Interviewer: The binder covers a mostly helical patch on a DsrE family protein from Desulfurella.

Target sequence: MSKAKVVIILVNQNVDVVKTGILFGSNASKYNWFDDVKFFLMGESENTILGNDELINTLKELEAIACKFVAKEKGIDQIYKEKGFKLEYIGEPLSNLINNGYVPMVF

Starting design, an 81-residue minibinder: SMTLEDRERELEELEAEAAEAVKKDQLSVVRVIMAQISLLIVFVDDIDDTMTEEEKAEAKALLRRGLASLGEEAKELARRN

The predicted pose of the binder on its target:
Amino acid sequence: MSKAKVVIILVNQNVDVVKTGILFGSNASKYNWFDDVKFFLMGESENTILGNDELINTLKELEAIACKFVAKEKGIDQIYKEKGFKLEYIGEPLSNLINNGYVPMVF
Amino acid sequence: SMTLEDRERELEELEAEAAEAVKKDQLSVVRVIMAQISLLIVFVDDIDDTMTEEEKAEAKALLRRGLASLGEEAKELARRN
């Protein structure tokens, strides 16, 4: 029987909520709780994580993608480029995941 | 509340899991474990205030050494595959 596929969407300005989403998603990946786990950042979380290089590195290892539109609006897109963090327009990719049965979980 | 010994135990458990993943050529699992070690470094500052600043620094150093060592194993695994 196939397991669910999950997309973790990190939006929160509260870094502790973002950390909780990362912990849940990374445990889910390690223990195969789902058939797939993906990570996106979309919103204030994109500014929140820039204060913590270890958190940035954590999310890079999880292959997280930050929203380019939000990053440009906040004036932080160049910072993401310099850190080698994936930055893309995620509206269509996220919609495609949901249309393909990914369950969104927002943190 | 967490102690330095608790952090040592957590690292040892993750390193054991990583060693198994390396034996199975499971690079994606190794990267998830690296992410979890990195997250433990983030949590050191969030830990119960029973740890002194010196103990926190020691915990971070321990975790960073473990992360660096696993990072080298991950690079080797990636190069072989």
């Amino acid at each position: 029987m196939s397991k669910a596929k999950v997309v973790i969407i990190l939006v929160n300005q509260n870094v502790d909520v973002v950390k909780t989403g990362i912990l849940f998603g990374s445990n889910a990946s390690k223990y195969n709780w789902f058939d797939d786990v993906k990570f996106f950042l979309m919103g204030e979380s994109e500014n929140t994580i820039l204060g913590n290089d270890e958190l940035i590195n954590t999310l890079k290892e999880l292959e997280a993608i930050a929203c380019k539109f939000v990053a440009k609006e906040k004036g932080i897109d160049q910072i993401y480029k310099e850190k080698g963090f994936k930055l893309e327009y995620i509206g269509e990719p996220l919609s495609n995941l949901i249309n393909n049965g990914y369950v969104p979980m927002v943190f | 509340s967490m102690t330095l010994e608790d952090r040592e135990r957590e690292l040892e458990e993750l390193e054991a899991e990583a060693a198994e993943a390396v034996k199975k050529d499971q690079l994606s699992v190794v990267r998830v474990i690296m992410a979890q070690i990195s997250l433990l470094i983030v949590f050191v500052d969030d830990i119960d205030d029973t740890m002194t600043e010196e103990e926190k620094a020691e915990a971070k150093a321990l975790l960073r050494r473990g992360l660096a060592s696993l990072g080298e194993e991950a690079k080797e695994l990636a190069r072989r595959n």

What is that surface like?

Designer: The target's I22, L23, L55 and L62 form a hydrophobic floor, bordered by polar and charged residues such as K19, K30, E54 and E61. The binder lays its second helix across it, with a salt bridge from each of its other helices. Every structure and binding effect here is computed, not measured.

Interviewer: Take V32Y's site first. In the binder's second helix, V32 rests on the target's S26, S29 and K30, and A35 on T58 and L62. With V32→Y + A35→Q, would the binder be predicted to hold on more firmly?

Designer: No, far less firmly than the starting design, our incumbent. No reliable bound arrangement emerges. Both side chains grow, so crowding is plausible, though either could be responsible.

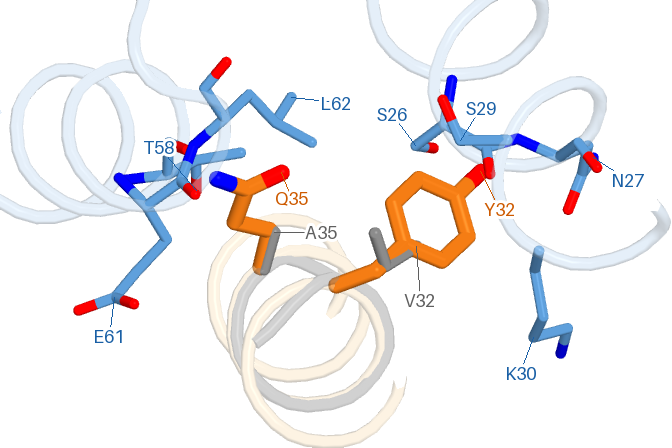
V32→Y + A35→Q overlaid on the incumbent's pose near target S26, K30, T58 and L62, with old side chains gray, new ones orange and target residues blue. The close-ups each come from a single predicted structure, whose polar contacts are dashed; a bond that most other predictions lack is treated as absent in the text.

Interviewer: L14, in the first helix, grazes the target's K30, while V42, in the second, sits against K19, E54 and L55. Would L14→Q + V42→Y count as affinity-maturing?

Designer: No, predicted affinity erodes sharply, and the binder's placement becomes uncertain. A tyrosine ring may not fit where valine does, but the mutations aren't separated.

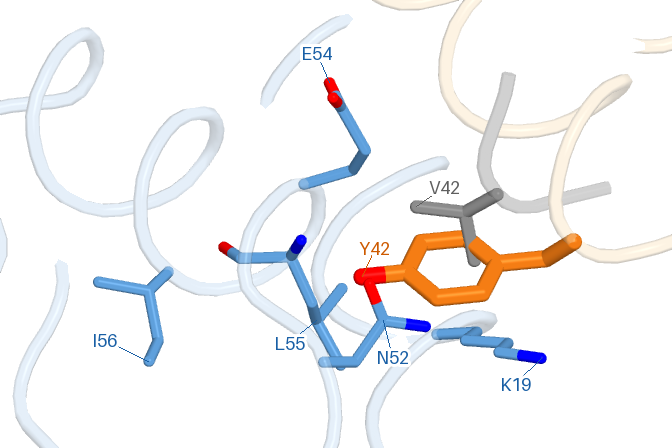
V42→Y overlaid on the incumbent's pose, with target K19, E54 and L55.

Interviewer: I33 brushes the target's K30. Its helix neighbour Q36 lies against that lysine and hydrogen-bonds to it and N27. True or false: I33→M + Q36→N strengthens predicted binding.

Designer: False; it gets much weaker, with no trustworthy complex. Asparagine keeps the amide but is one carbon shorter, so it may fall short of glutamine's partners.

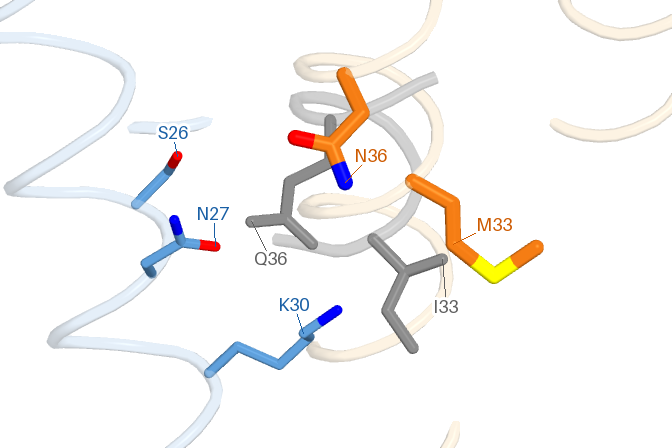
I33→M + Q36→N overlaid on the incumbent's pose, with target S26, N27 and K30.

Interviewer: A35 faces the target's T58 and L62, and V42 faces K19, E54 and L55. Is A35→H + V42→Y likely to strengthen binding?

Designer: No, it is expected to weaken it greatly. The model can't settle on a docking position. Rings at both of these compact sites could hold the helix off the surface.

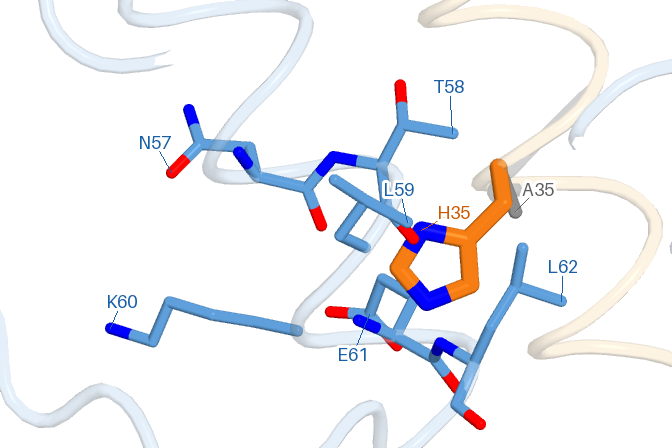
A35→H overlaid on the incumbent's pose, with target T58, E61 and L62.

Interviewer: R31, in the second helix, lightly touches the target's E61 and E63, and Q36 bonds to N27 and K30. Categorise R31→L + Q36→E: affinity-enhancing, reducing or neutral.

Designer: Strongly affinity-reducing in the prediction, without a dependable pose. Glutamate might seem suited to K30, but it cannot donate hydrogen bonds as glutamine does. Leucine also removes a positive charge beside acidic residues.

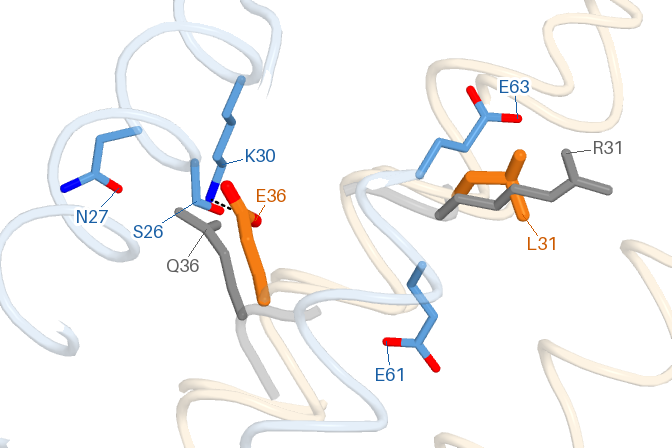
R31→L + Q36→E, with target N27, K30, E61 and E63.

Interviewer: E17, in the first helix, forms a salt bridge with the target's K30, and A35 meets T58 and L62. How would E17→S + A35→I change the interaction?

Designer: It would weaken it substantially, by the model, which finds no convincing fit. Serine gives up the charge pair, and branched isoleucine may overfill alanine's space.

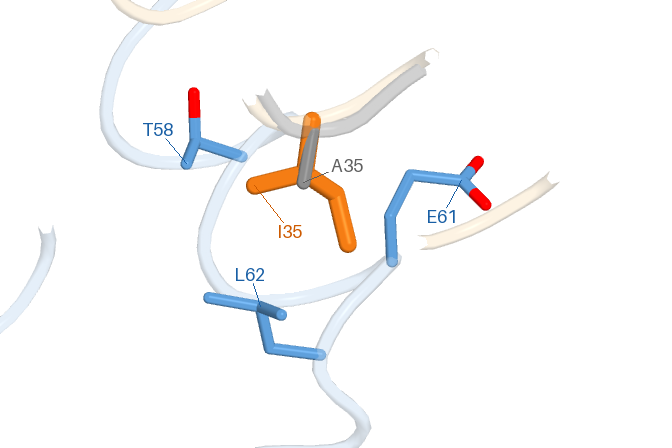
A35→I overlaid on the incumbent's pose, with target T58, E61 and L62.

Interviewer: E17 pairs with the target's K30, and R64, in the third helix, with E54. Would E17→H + R64→A give a firmer predicted grip?

Designer: No, a far looser one, with the binding geometry unresolved. Neither replacement supplies the original charge, which suggests that at least one of these flanking salt bridges matters.

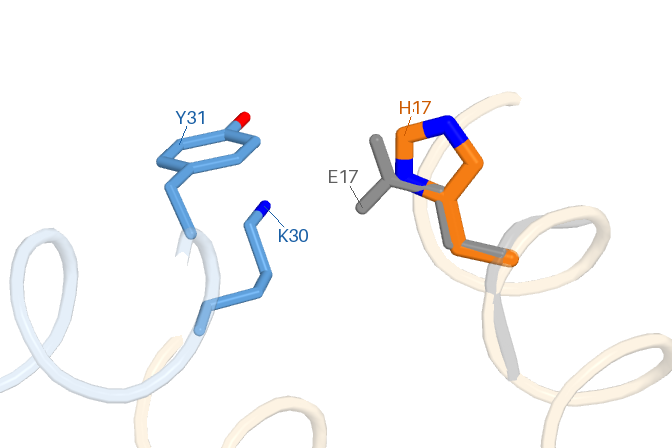
E17→H overlaid on the incumbent's pose, with target K30 and Y31.

Interviewer: V42 contacts the target's K19, E54 and L55. One helical turn on, D46 makes a salt bridge with K19 but lies near the like-charged D16. Does V42→D + D46→V mature affinity?

Designer: No, computed affinity falls steeply, and no pose is credible. Any relief near D16 probably costs too much: the existing salt bridge goes, and an acid lands beside E54 and hydrophobic L55.

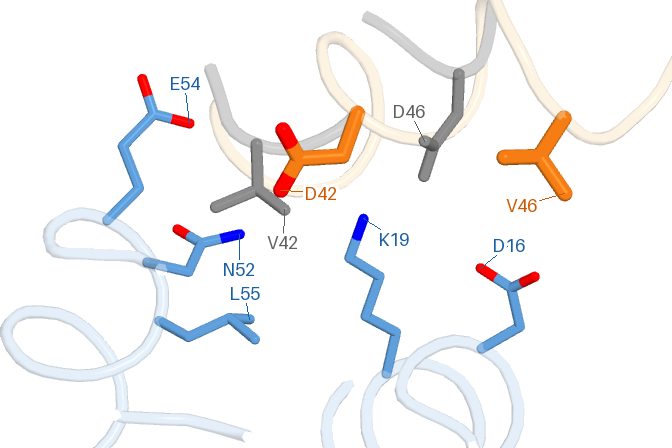
V42→D + D46→V, with target D16, K19, E54 and L55.

Interviewer: V32 lies on the target's S26, S29 and K30, and L39, midway along the same helix, on I22 and L23. True or false: V32→M + L39→M improves modelled binding.

Designer: False; it gets far weaker, and the docking is doubtful. Methionine is hydrophobic too, but longer and more flexible, so shape may matter as well as greasiness.

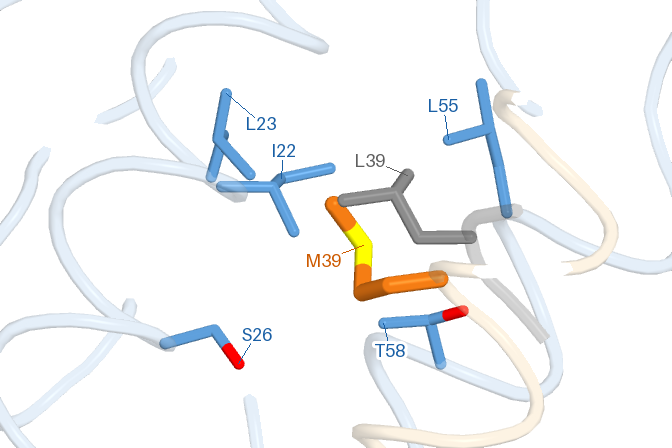
L39→M, with target I22, L23, L55 and T58.

Interviewer: A35 sits on the target's T58 and L62, and L39 on I22 and L23. Is A35→L + L39→A likely to help binding?

Designer: No, the prediction is much worse, with no clear binding mode. The composition is unchanged, but the swap plausibly crowds one site and leaves a hollow at the other.

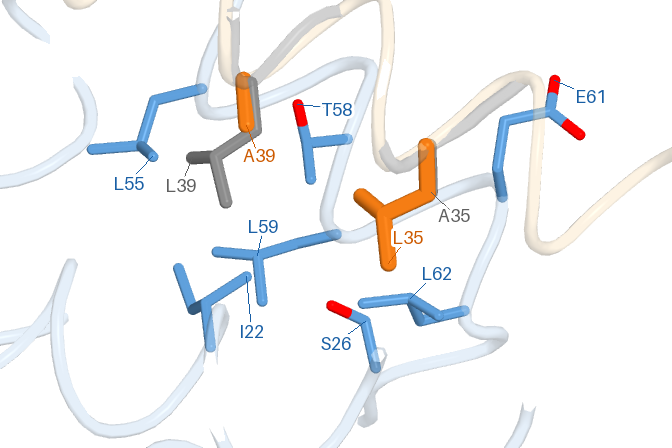
A35→L + L39→A overlaid on the incumbent's pose, with target I22, T58 and L62.

Interviewer: A35 touches the target's T58 and L62, and S38, a turn away, touches only T58. How would you categorise A35→G + S38→Y?

Designer: Affinity-enhancing, as computed, so this variant becomes the incumbent. Y38 spreads over the target's E54, N57, T58 and E61, and G35's backbone hydrogen-bonds to T58. The binder's R31 gains contact with E61, and V32 trades S29 for L62, while L39 loses I22. The ring's broader coverage is a plausible explanation, though glycine may contribute.

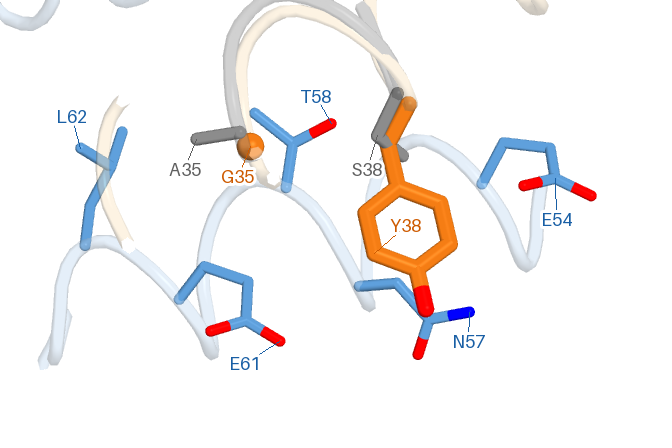
A35→G + S38→Y, with target E54, N57, T58, E61 and L62.

Interviewer: In that design, I33 leans on the target's K30, and G35 has its backbone bond to T58. How would I33→H + G35→A change the interaction?

Designer: It is predicted to strengthen it, and we carry both forward with Y38. H33 still leans on K30, and A35 exchanges the backbone bond for packing against T58 and L62. The binder's L39 regains I22 and adds T58. V32 recovers S29 but leaves S26 and L62, and Q36 loses its hydrogen bond to K30. Alanine may help by filling a small space and stabilising the helix better than glycine. The contacts don't reveal what histidine adds.

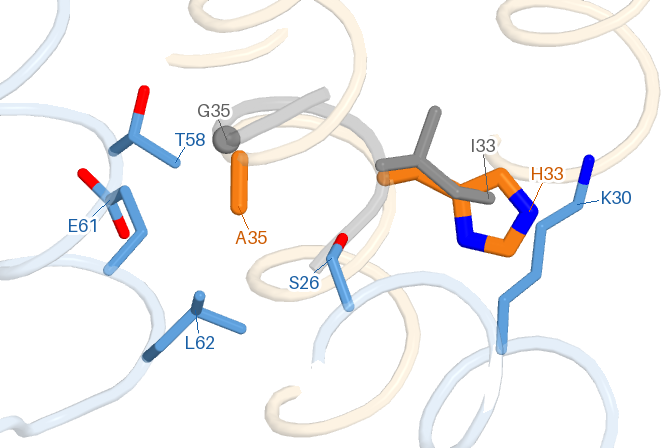
I33→H + G35→A, with target S26, K30, T58 and L62.

Interviewer: M34, in the second helix, rests on the target's E61, and R64 pairs with E54. With M34→Y + R64→Y, should the binder hold more firmly?

Designer: No, much less firmly than the new incumbent, according to the model, which cannot place it reliably. Tyrosine can't replace arginine's charge, and a rigid ring may suit position 34 less well than methionine.

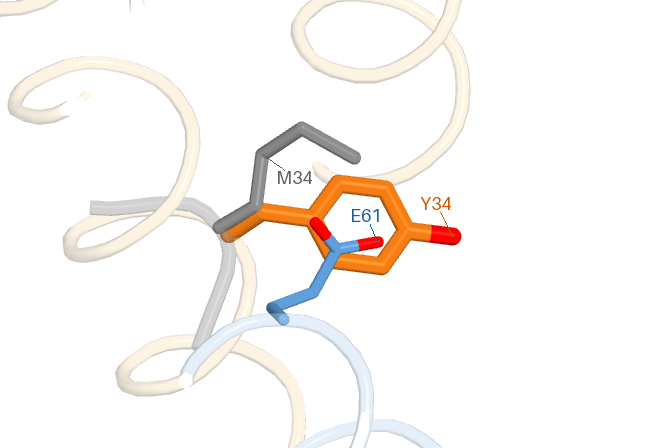
M34→Y overlaid on the incumbent's pose, with target E61.

Interviewer: Q36 now hydrogen-bonds to the target's S26 and N27 while lying against K30. Further along, I41 touches E54. Would Q36→E + I41→A be affinity-maturing?

Designer: No, predicted affinity erodes badly, leaving no well-defined complex. Both variants with E36 fare poorly, consistent with a need for the amide, although alanine also strips away packing at position 41.

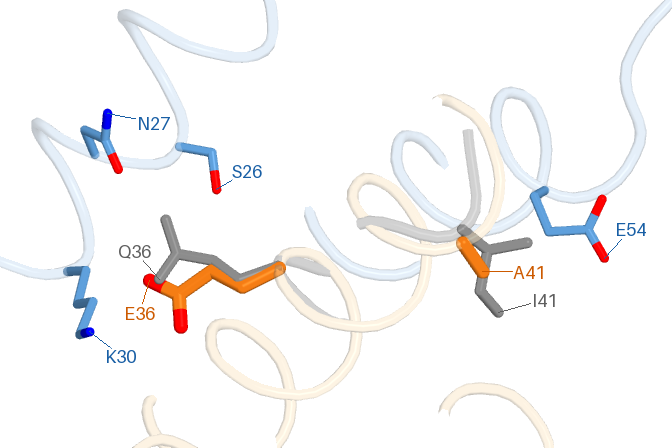
Q36→E + I41→A overlaid on the incumbent's pose, with target S26, N27, K30 and E54.

Interviewer: L14 just reaches the target's K30, and Y38 covers E54, N57, T58 and E61. True or false: L14→E + Y38→K strengthens computed binding.

Designer: False; it drops heavily, and the pose is unreliable. Both new charges look complementary to the target, but lysine lacks the ring's broad face, and losing leucine might disturb the binder's own packing.

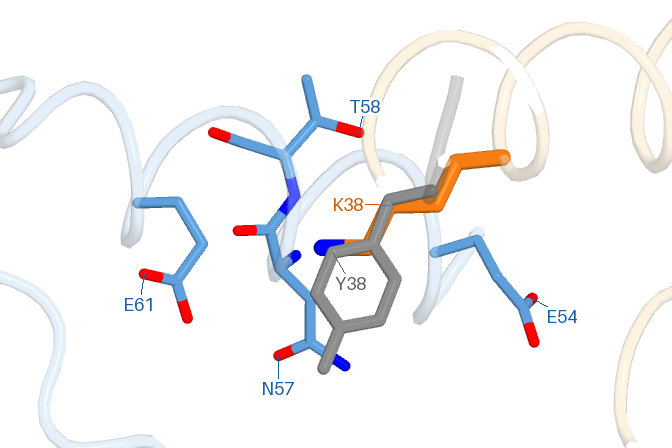
Y38→K overlaid on the incumbent's pose, with target E54, N57, T58 and E61.

Interviewer: Q36 bonds to the target's S26 and N27, and D46 sits by K19 and D16. Is Q36→L + D46→Q likely to tighten binding?

Designer: No, it is expected to loosen it greatly, and no orientation is convincing. Leucine's side chain cannot hydrogen-bond, and neutral glutamine cannot form a salt bridge with K19. Either loss could explain it.

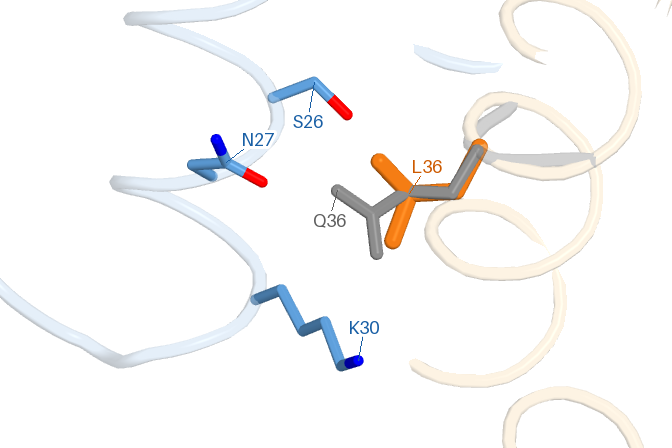
Q36→L overlaid on the incumbent's pose, with target S26, N27 and K30.

Interviewer: Starting from the same contacts, Q36 with the target's S26 and N27 and D46 with K19, categorise Q36→S + D46→N.

Designer: Affinity-reducing by a wide predicted margin, with the bound structure in doubt. Both stay polar, but serine probably lacks the reach, and asparagine keeps aspartate's shape without its charge.

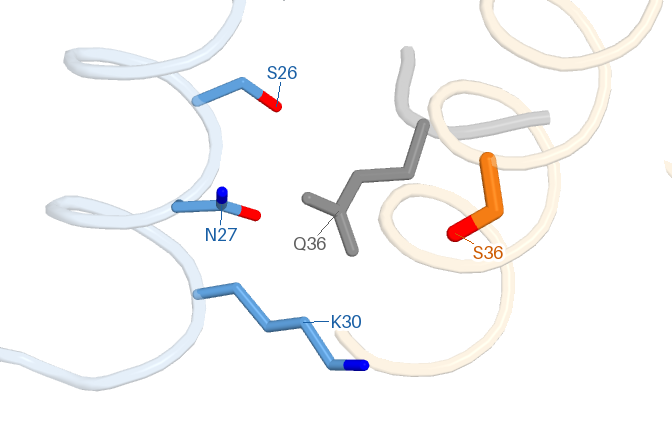
Q36→S overlaid on the incumbent's pose, with target S26, N27 and K30.

Interviewer: L39 nestles against the target's I22, L23 and T58, and V42 against K19, E54 and L55. How would L39→S + V42→L change the interaction?

Designer: It would weaken it severely in the model, which yields no secure placement. Serine likely leaves the hydrophobic floor uncovered, and leucine may be too large for valine's site.

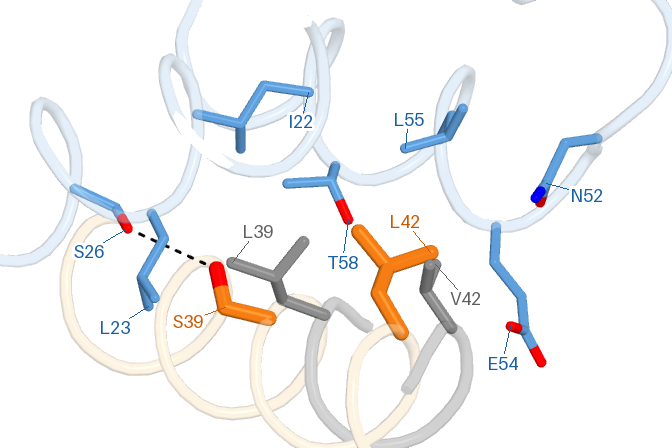
L39→S + V42→L, with target I22, L23, E54, L55 and T58.

Interviewer: Which design comes out best overall?

Designer: The one carrying I33→H + S38→Y, with alanine restored at position 35. Its predicted binding is far better than the starting design's, and its interface is modelled with confidence.

Final design: SMTLEDRERELEELEAEAAEAVKKDQLSVVRVHMAQIYLLIVFVDDIDDTMTEEEKAEAKALLRRGLASLGEEAKELARRN

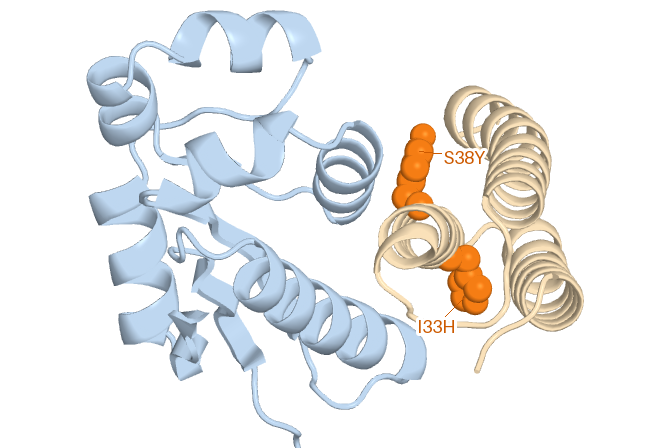
The whole final complex, with the target pale blue, the binder pale orange and side chains that differ from the start as orange spheres.

Interviewer: What does this target want from a binder?

Designer: The predictions favor a closely fitted helix with compact hydrophobic side chains: leucine at 39 over the target's I22 and L23, valine at 42 by L55, valine at 32 by S29 and K30, and a small residue at 35, as alanine against T58 and L62. Position 38 has room for a tyrosine along the target's E54 to E61 stretch, and histidine at 33 sits acceptably against K30.

Around that core, they favor glutamine at 36 for hydrogen bonds to the target's S26 and N27, plus matched charges. In the best design, binder E17 pairs with target K30, D46 with K19, R64 with E54, and R31 with E61 and E63.

The changes to avoid appear to be extra bulk at 32, 35 or 42, an acid at 42, replacing L39 or Q36, and removing those charges. Because every variant changes a pair of residues, these preferences are inferred from patterns, and no single mutation's effect is established.